# Designing a nanobody against RimM

The target is the bacterial ribosome maturation factor RimM, or possibly one domain of it.

Target sequence: MAKKQIGKIVNFFGLKGQLKVSVTSSSASERFKPGKTILIADATGQEKEYKITSLMIKNDRILAIGIEGYDDINQIQSFIGKEIYQNVRAPKGAYFYDDLIGMNVIDATGKDLGVVDHIEKMPACEYLVIGKTLYIPFLQEKFIASVDKKTKKITLTQLGTEATK

The site combines a helical patch (Gln158, Leu159, Glu162, Ala163), strand residues including Tyr127, Tyr135 and Pro137, and loop residues including Ala124, Leu139, Lys142, Phe143 and Lys165.

The binder is a nanobody with three binding loops, CDR1 to CDR3. Numbering is sequential along each chain, and every edit is to the binder. All structures and binding effects here are computed, not measured.

Starting binder: EVQLVESGGGTVQPGGSLRLSCEVSGTIFRINAMGWDRQAPGKQRELVATILSDGSTIYADSVKGRFAISRDKDKNTVYLEMNNLKPEDTAVYYCDVLAIDRGTGKDVFSWGQGTQVTVSS

Co-folded model of the target and the binder:
Amino acid sequence: MAKKQIGKIVNFFGLKGQLKVSVTSSSASERFKPGKTILIADATGQEKEYKITSLMIKNDRILAIGIEGYDDINQIQSFIGKEIYQNVRAPKGAYFYDDLIGMNVIDATGKDLGVVDHIEKMPACEYLVIGKTLYIPFLQEKFIASVDKKTKKITLTQLGTEATK
Amino acid sequence: EVQLVESGGGTVQPGGSLRLSCEVSGTIFRINAMGWDRQAPGKQRELVATILSDGSTIYADSVKGRFAISRDKDKNTVYLEMNNLKPEDTAVYYCDVLAIDRGTGKDVFSWGQGTQVTVSS
């Protein structure tokens, strides 16, 4: 799991101590769903967990949330300006960019192709970019045989190795 | 850009046969692989068959011996002969291509819009 910023508290909202949040991640309706847990740093920079009790979506960038135990404007003023984080699990077969950058890519024959420089988003899928010229579609099982975070190795399938030619 | 035009899907009884075809066109410098994936209801998209630039083939274990992939290099067309079809073969079948785009020089992976194959008694 990885910690990801999912929003920023920009103001209070309404009369019951809700927090107005500017969204910084995809899937906000699921991530901020009542019952989900979020992380907010206190004044010392130490993160604490809070449980969401209510959600109102204003648009694709703005929502309002309630936090368990915090229903008074005076209780929430210190939250204004704070960033909201969540420990997130990537969907099955998906990875966060930071996890992949710097990993070694090994083709199906065992050849070391170098390290992932960045991830480029394209219409069909995301691509591993190795050096400045090598583009590998990042689709698990189809082009990617394995991703091993402990050894920092990405191994291509036979089909994935065709992208190197 | 690359375009894929699929055909050949339909409904058949168990044990029946279908032939899928897909023509690939566009700004292609080289085709590195062509093939078929499928997605059944409630499942992830999976590789069915792929033919590589050297003519070698890759099949999912579940279709090996029943499906045959081939290509017509002159037309950039890939075919999937599907024999002895089973209810578990029911899915949307997507043509796909891995190519080098002539305009950008970069690898391009693209899918078609898919064709429905339904195997039911």

## The loops facing the helix and Lys142

What do p.Thr50Leu and p.Ile58Tyr in CDR2 do alongside p.Asp96Lys in CDR3?

Result: Binding is predicted to weaken sharply, with no reliable pose. Originally, Thr50 rests on the target's Leu159, Ile58 grazes the helix, and Asp96 forms a salt bridge with the target's Lys142. Lysine facing lysine could repel, though the edits cannot be judged separately.

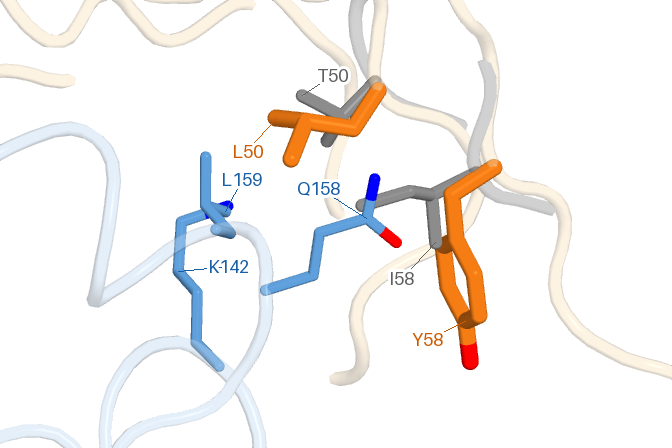
p.Ile58Tyr and p.Thr50Leu overlaid on the earlier pose near target Gln158 and Leu159, with old side chains gray, new ones orange and target residues blue. Only one of the repeated predictions is pictured each time, with dashes for its possible hydrogen bonds; some don't hold up in repeat predictions, and the text doesn't count them.

What follows from adding a hydroxyl in CDR3 with p.Phe109Tyr?

Result: This is predicted to boost binding, and the variant becomes the running best. The ring still lies against the target's Pro137, Leu139, Lys142 and Phe143, and its backbone still hydrogen-bonds to Tyr127, but contact with Ala124 goes. Binder Ser53 gains a backbone hydrogen bond to target Glu162. No contact reveals a role for the hydroxyl itself.

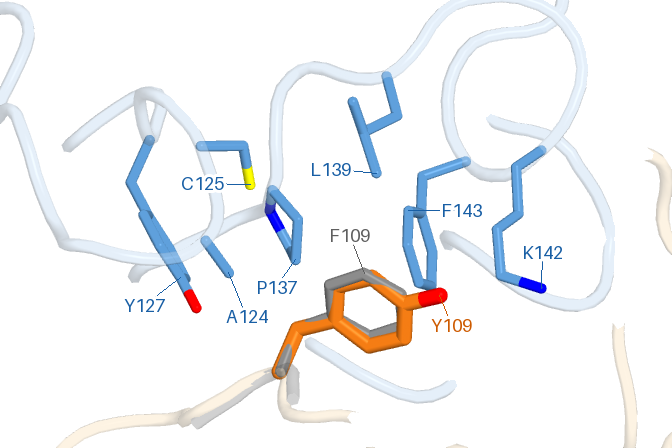
p.Phe109Tyr among target Tyr127, Pro137, Leu139, Lys142 and Phe143.

How does p.Ala33Ser in CDR1 fare?

Result: The variant is predicted to bind worse and is dropped. Alanine skims the target's Leu159, while serine skims both Leu159 and Glu162. Such faint contacts do not explain the loss.

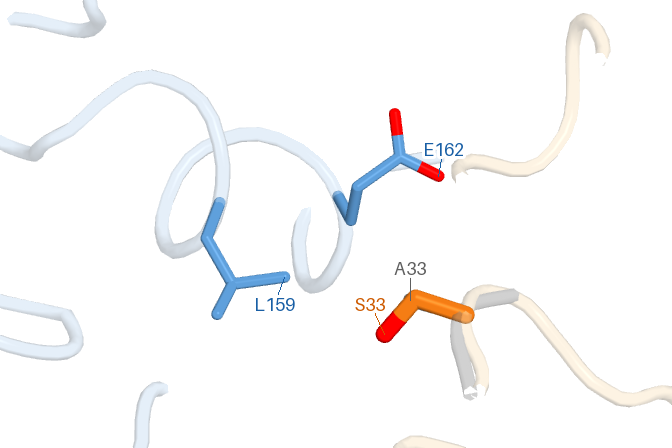
p.Ala33Ser near target Leu159 and Glu162, with the old binder overlaid on the new pose.

What happens when p.Ser53Asn in CDR2 accompanies p.Asp96Ser?

Result: The modelled interaction gets much weaker, and placement becomes uncertain. In the running best, Ser53 hydrogen-bonds to target Glu162 and Asp96 pairs with Lys142. Disturbing either polar anchor could be responsible.

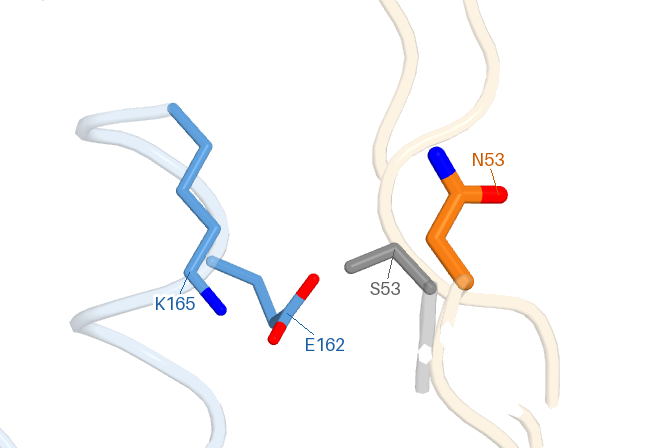
p.Ser53Asn overlaid on the earlier pose near target Glu162 and Lys165.

And p.Ser53Glu alone?

Result: It is computed to be unfavorable. Glutamate makes no lasting target contact, so serine's hydrogen bonds to Glu162 vanish, and binder Leu52 leaves target Leu159. A longer, negative side chain probably suits this acidic neighbor poorly.

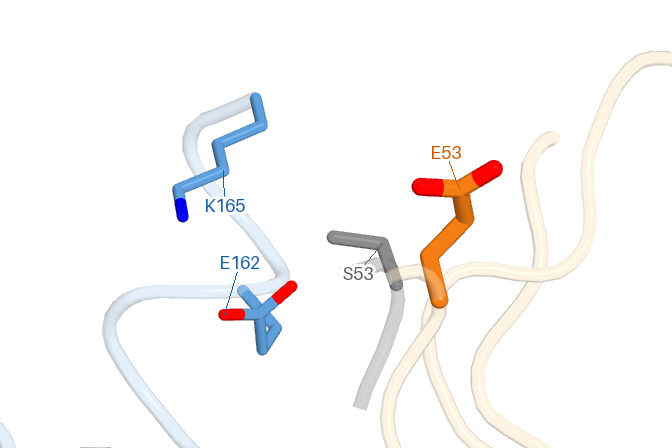
p.Ser53Glu near target Glu162 and Lys165.

What comes of p.Ala33Asn, p.Ser56Gln and p.Tyr109Leu, one in each loop?

Result: Together they are predicted to diminish binding greatly, leaving no dependable pose. Ala33 and Ser56 only brush the target helix beforehand, whereas Tyr109 is extensively packed. Losing its ring is a plausible but unisolated cause.

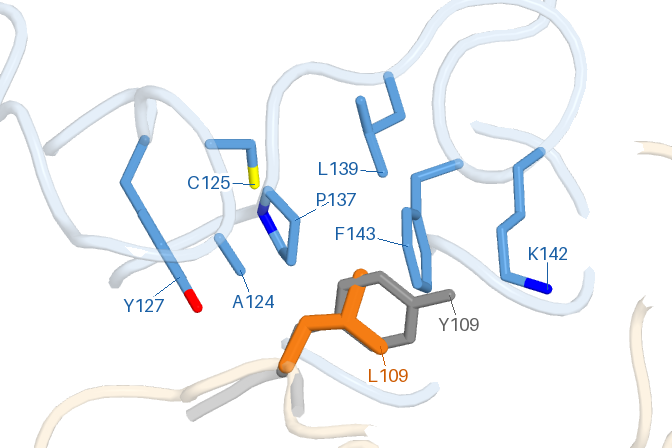
p.Tyr109Leu overlaid on the earlier pose among target Tyr127, Pro137, Leu139 and Phe143.

## CDR1 and CDR2 around Glu162

How does the interface respond to p.Asn32Trp in CDR1?

Result: Predicted binding becomes far weaker, and the model cannot place the binder with confidence. Asn32 lies against target Glu162 and hydrogen-bonds to its backbone. Tryptophan is probably too bulky to reproduce that close polar fit.

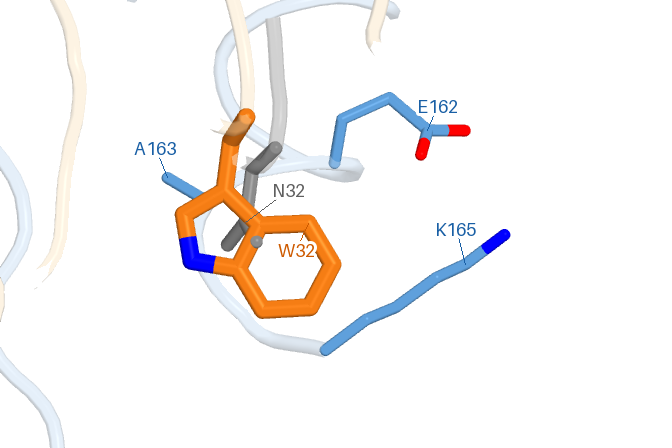
p.Asn32Trp near target Glu162, Ala163 and Lys165.

What about p.Ala33Ile, p.Leu52Phe and p.Tyr109Arg together?

Result: The combination is computed to be highly unfavorable, with no trustworthy pose. It enlarges both Ala33 and Leu52, which sits against the target's Gln158, Leu159 and Glu162. It also puts a positive charge where Tyr109 meets a largely nonpolar patch and Lys142. Crowding or repulsion could contribute.

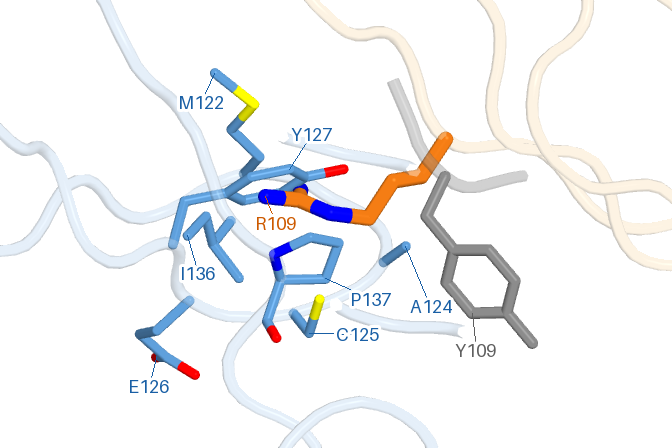
p.Tyr109Arg overlaid on the earlier pose near target Ala124, Tyr127 and Pro137.

What is the effect of p.Leu52Glu in CDR2?

Result: The variant is predicted to bind far worse, and its pose is unresolved. Leucine provides a nonpolar surface against the target helix. Glutamate likely spoils that packing while bringing a like charge close to Glu162.

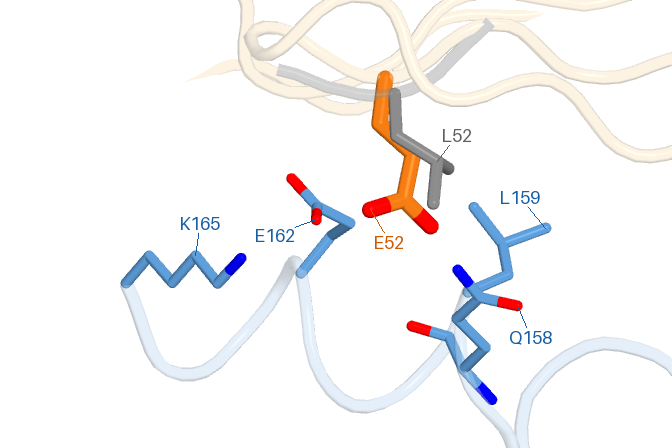
p.Leu52Glu overlaid on the earlier pose near target Gln158, Leu159 and Glu162.

## CDR3 and the neighboring loops

What happens when p.Ala33Ser joins the CDR3 edits p.Asp107Ala and p.Tyr109Phe?

Result: The modelled interaction gets stronger, and all three edits enter the running best. Ser33 still grazes target Leu159, Ala107 keeps Ala163 but leaves Tyr135, and Phe109 regains Ala124. Binder Lys106 trades its salt bridge with Glu120 for a hydrogen bond to Tyr135, while framework Trp111 moves from Ala124 to Leu139. Earlier variants favored Ala33 and Tyr109, so removing the charge at 107 may be what helps, but that edit is never tested alone.

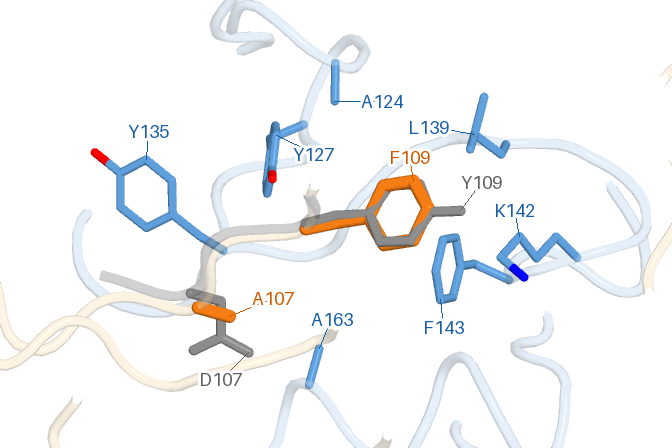
p.Tyr109Phe and p.Asp107Ala near target Ala124, Tyr135, Leu139 and Ala163.

How does p.Lys106Phe in CDR3 compare?

Result: Predicted binding is essentially unchanged, so lysine stays. Phenylalanine gives up the hydrogen bond to target Tyr135 but still leans on that residue and also reaches Met122. The added packing may offset the lost bond.

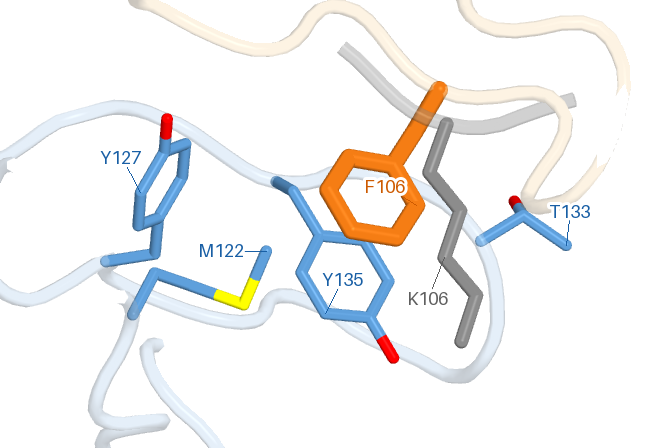
p.Lys106Phe near target Met122 and Tyr135.

What do p.Leu52Phe and the CDR3 edit p.Leu98Asp do together?

Result: They are predicted to weaken binding severely, and no convincing pose emerges. Both leucines contact the target helix, with Leu98 against Glu162 and Ala163 as well as strand residue Pro137. Aspartate could be repelled by Glu162, although extra bulk at 52 may also matter.

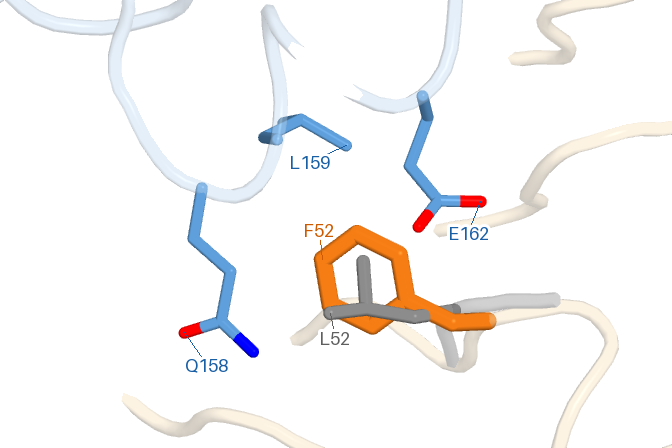
p.Leu52Phe overlaid on the earlier pose near target Gln158, Leu159 and Glu162.

What follows from p.Ile28Gly in CDR1 with p.Asp96Asn?

Result: The pair is predicted to strengthen binding, and both edits are carried forward. Position 28 has no steady contact before or after, and Asn96 replaces the salt bridge to target Lys142 with a hydrogen bond. Binder Ile100 gains Ala163, and Trp111 exchanges Leu139 for Ala124 and Lys142. Meanwhile, Asn32 stops packing against Glu162 and Phe109 leaves Ala124. A neutral partner for Lys142 appears sufficient here, but neither edit can take sole credit.

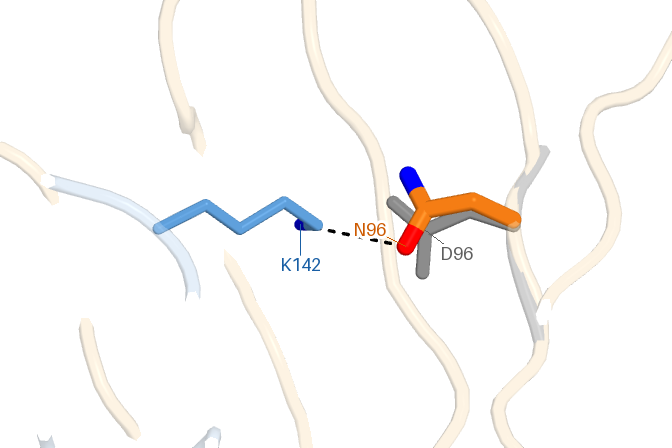
p.Asp96Asn beside target Lys142.

How does p.Phe109Tyr fare when paired with p.Asn96Gly?

Result: The modelled interaction gets much weaker. Glycine loses the hydrogen bond to target Lys142, and the pose shifts. Tyr109 now bonds to Lys142 and keeps Tyr127 and Phe143, but leaves Pro137 and Leu139. Binder Ile100 loses Ala163, Lys106 its bond to Tyr135, and Trp111 its contact with Lys142. Since tyrosine helped earlier, glycine is the likelier cause, though the surroundings have changed.

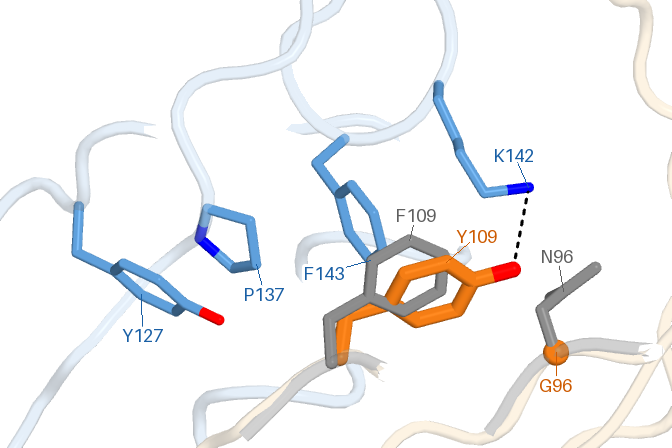
p.Phe109Tyr and p.Asn96Gly near target Tyr127, Lys142 and Phe143, with the old binder overlaid on the new pose.

## The binder's contacts along the helix

What do p.Ser56Val in CDR2 and p.Ile100Leu in CDR3 change?

Result: The variant is predicted to bind about equally well and is not kept. Valine, like serine, just brushes target Gln158. Leu100 exchanges isoleucine's packing against Ala163 for glancing contacts with Glu162, Ala163 and Lys165, suggesting some tolerance at these positions.

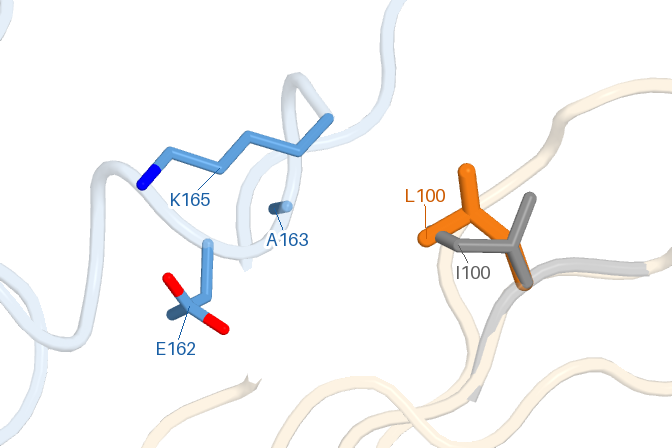
p.Ile100Leu near target Glu162, Ala163 and Lys165.

What about p.Leu52Pro with p.Leu98Val?

Result: These edits are predicted to diminish binding drastically, leaving the pose undetermined. Both shorten side chains that rest on the target helix. Proline may also distort CDR2, and valine may fall short of Glu162 and Ala163.

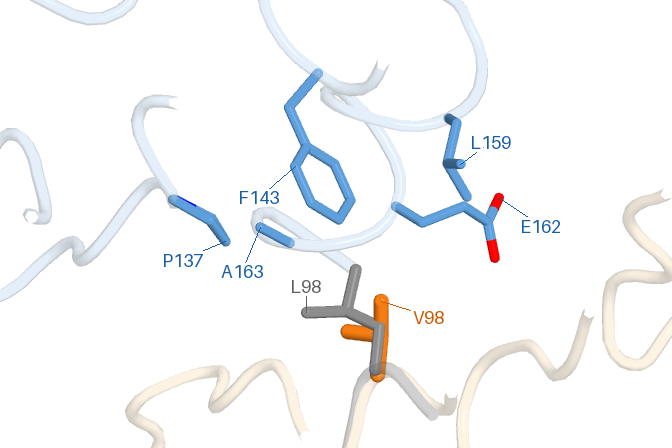
p.Leu98Val overlaid on the earlier pose near target Pro137, Glu162 and Ala163.

How do p.Asn32Asp and the CDR3 edits p.Ile100Trp and p.Val108Ile fare?

Result: The set is computed to be strongly unfavorable, without a credible pose. Aspartate lacks the amide with which Asn32 can donate a hydrogen bond to target Glu162's backbone. Tryptophan may crowd Ala163, while Val108 only grazes Tyr127 beforehand. Their separate effects are unknown.

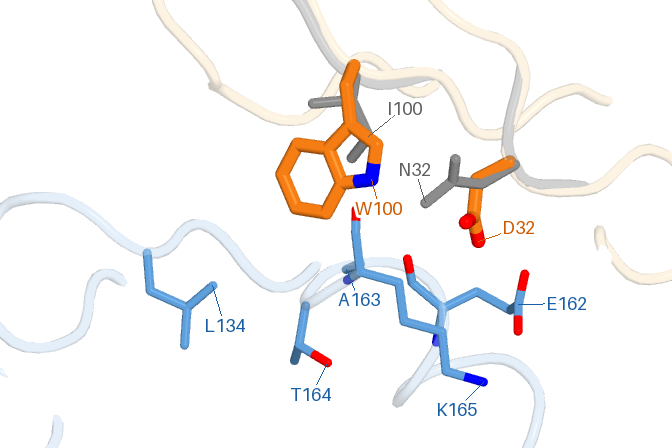
p.Ile100Trp and p.Asn32Asp overlaid on the earlier pose near target Glu162, Ala163 and Lys165.

## The whole interface

The best design overall carries p.Ile28Gly, p.Ala33Ser, p.Asp96Asn and p.Asp107Ala. It is predicted to bind far better than the start, with a confidently modelled interface.

Final binder: EVQLVESGGGTVQPGGSLRLSCEVSGTGFRINSMGWDRQAPGKQRELVATILSDGSTIYADSVKGRFAISRDKDKNTVYLEMNNLKPEDTAVYYCNVLAIDRGTGKAVFSWGQGTQVTVSS

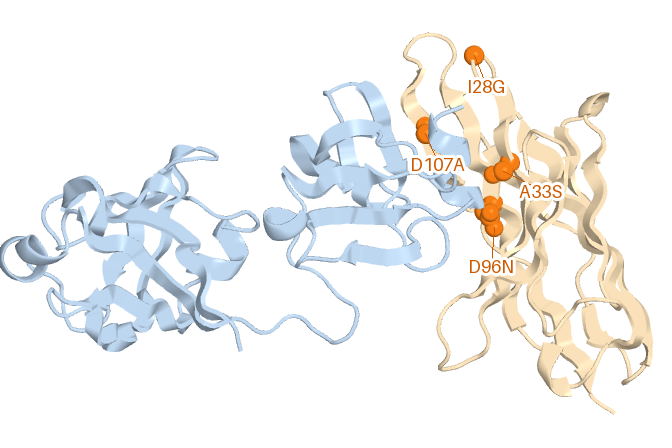
The final complex, with the target pale blue, the binder pale orange and side chains differing from the start as orange spheres.

Along the target helix, the predictions favor compact polar residues at binder positions 32 and 53, hydrogen-bonding to Glu162, and leucines at 52 and 98 for packing. Thr50 rests on Leu159, Ile100 and Ala107 meet Ala163, and Arg30 bonds to the backbone of nearby Lys165.

Across the strands and loops, they favor an aromatic ring at 109 against Pro137, Leu139, Lys142 and Phe143, with its backbone bonded to Tyr127. Target Lys142 pairs with framework Asp37, contacts Trp111, and accepts aspartate or asparagine at 96. Either lysine or phenylalanine at 106 suits Tyr135.

The predictions argue most clearly against tryptophan at 32 and glutamate at 52 or 53. Removing the ring at 109, replacing Leu98, or leaving Lys142 without a partner at 96 also looks unfavorable, though that evidence comes only from combined edits.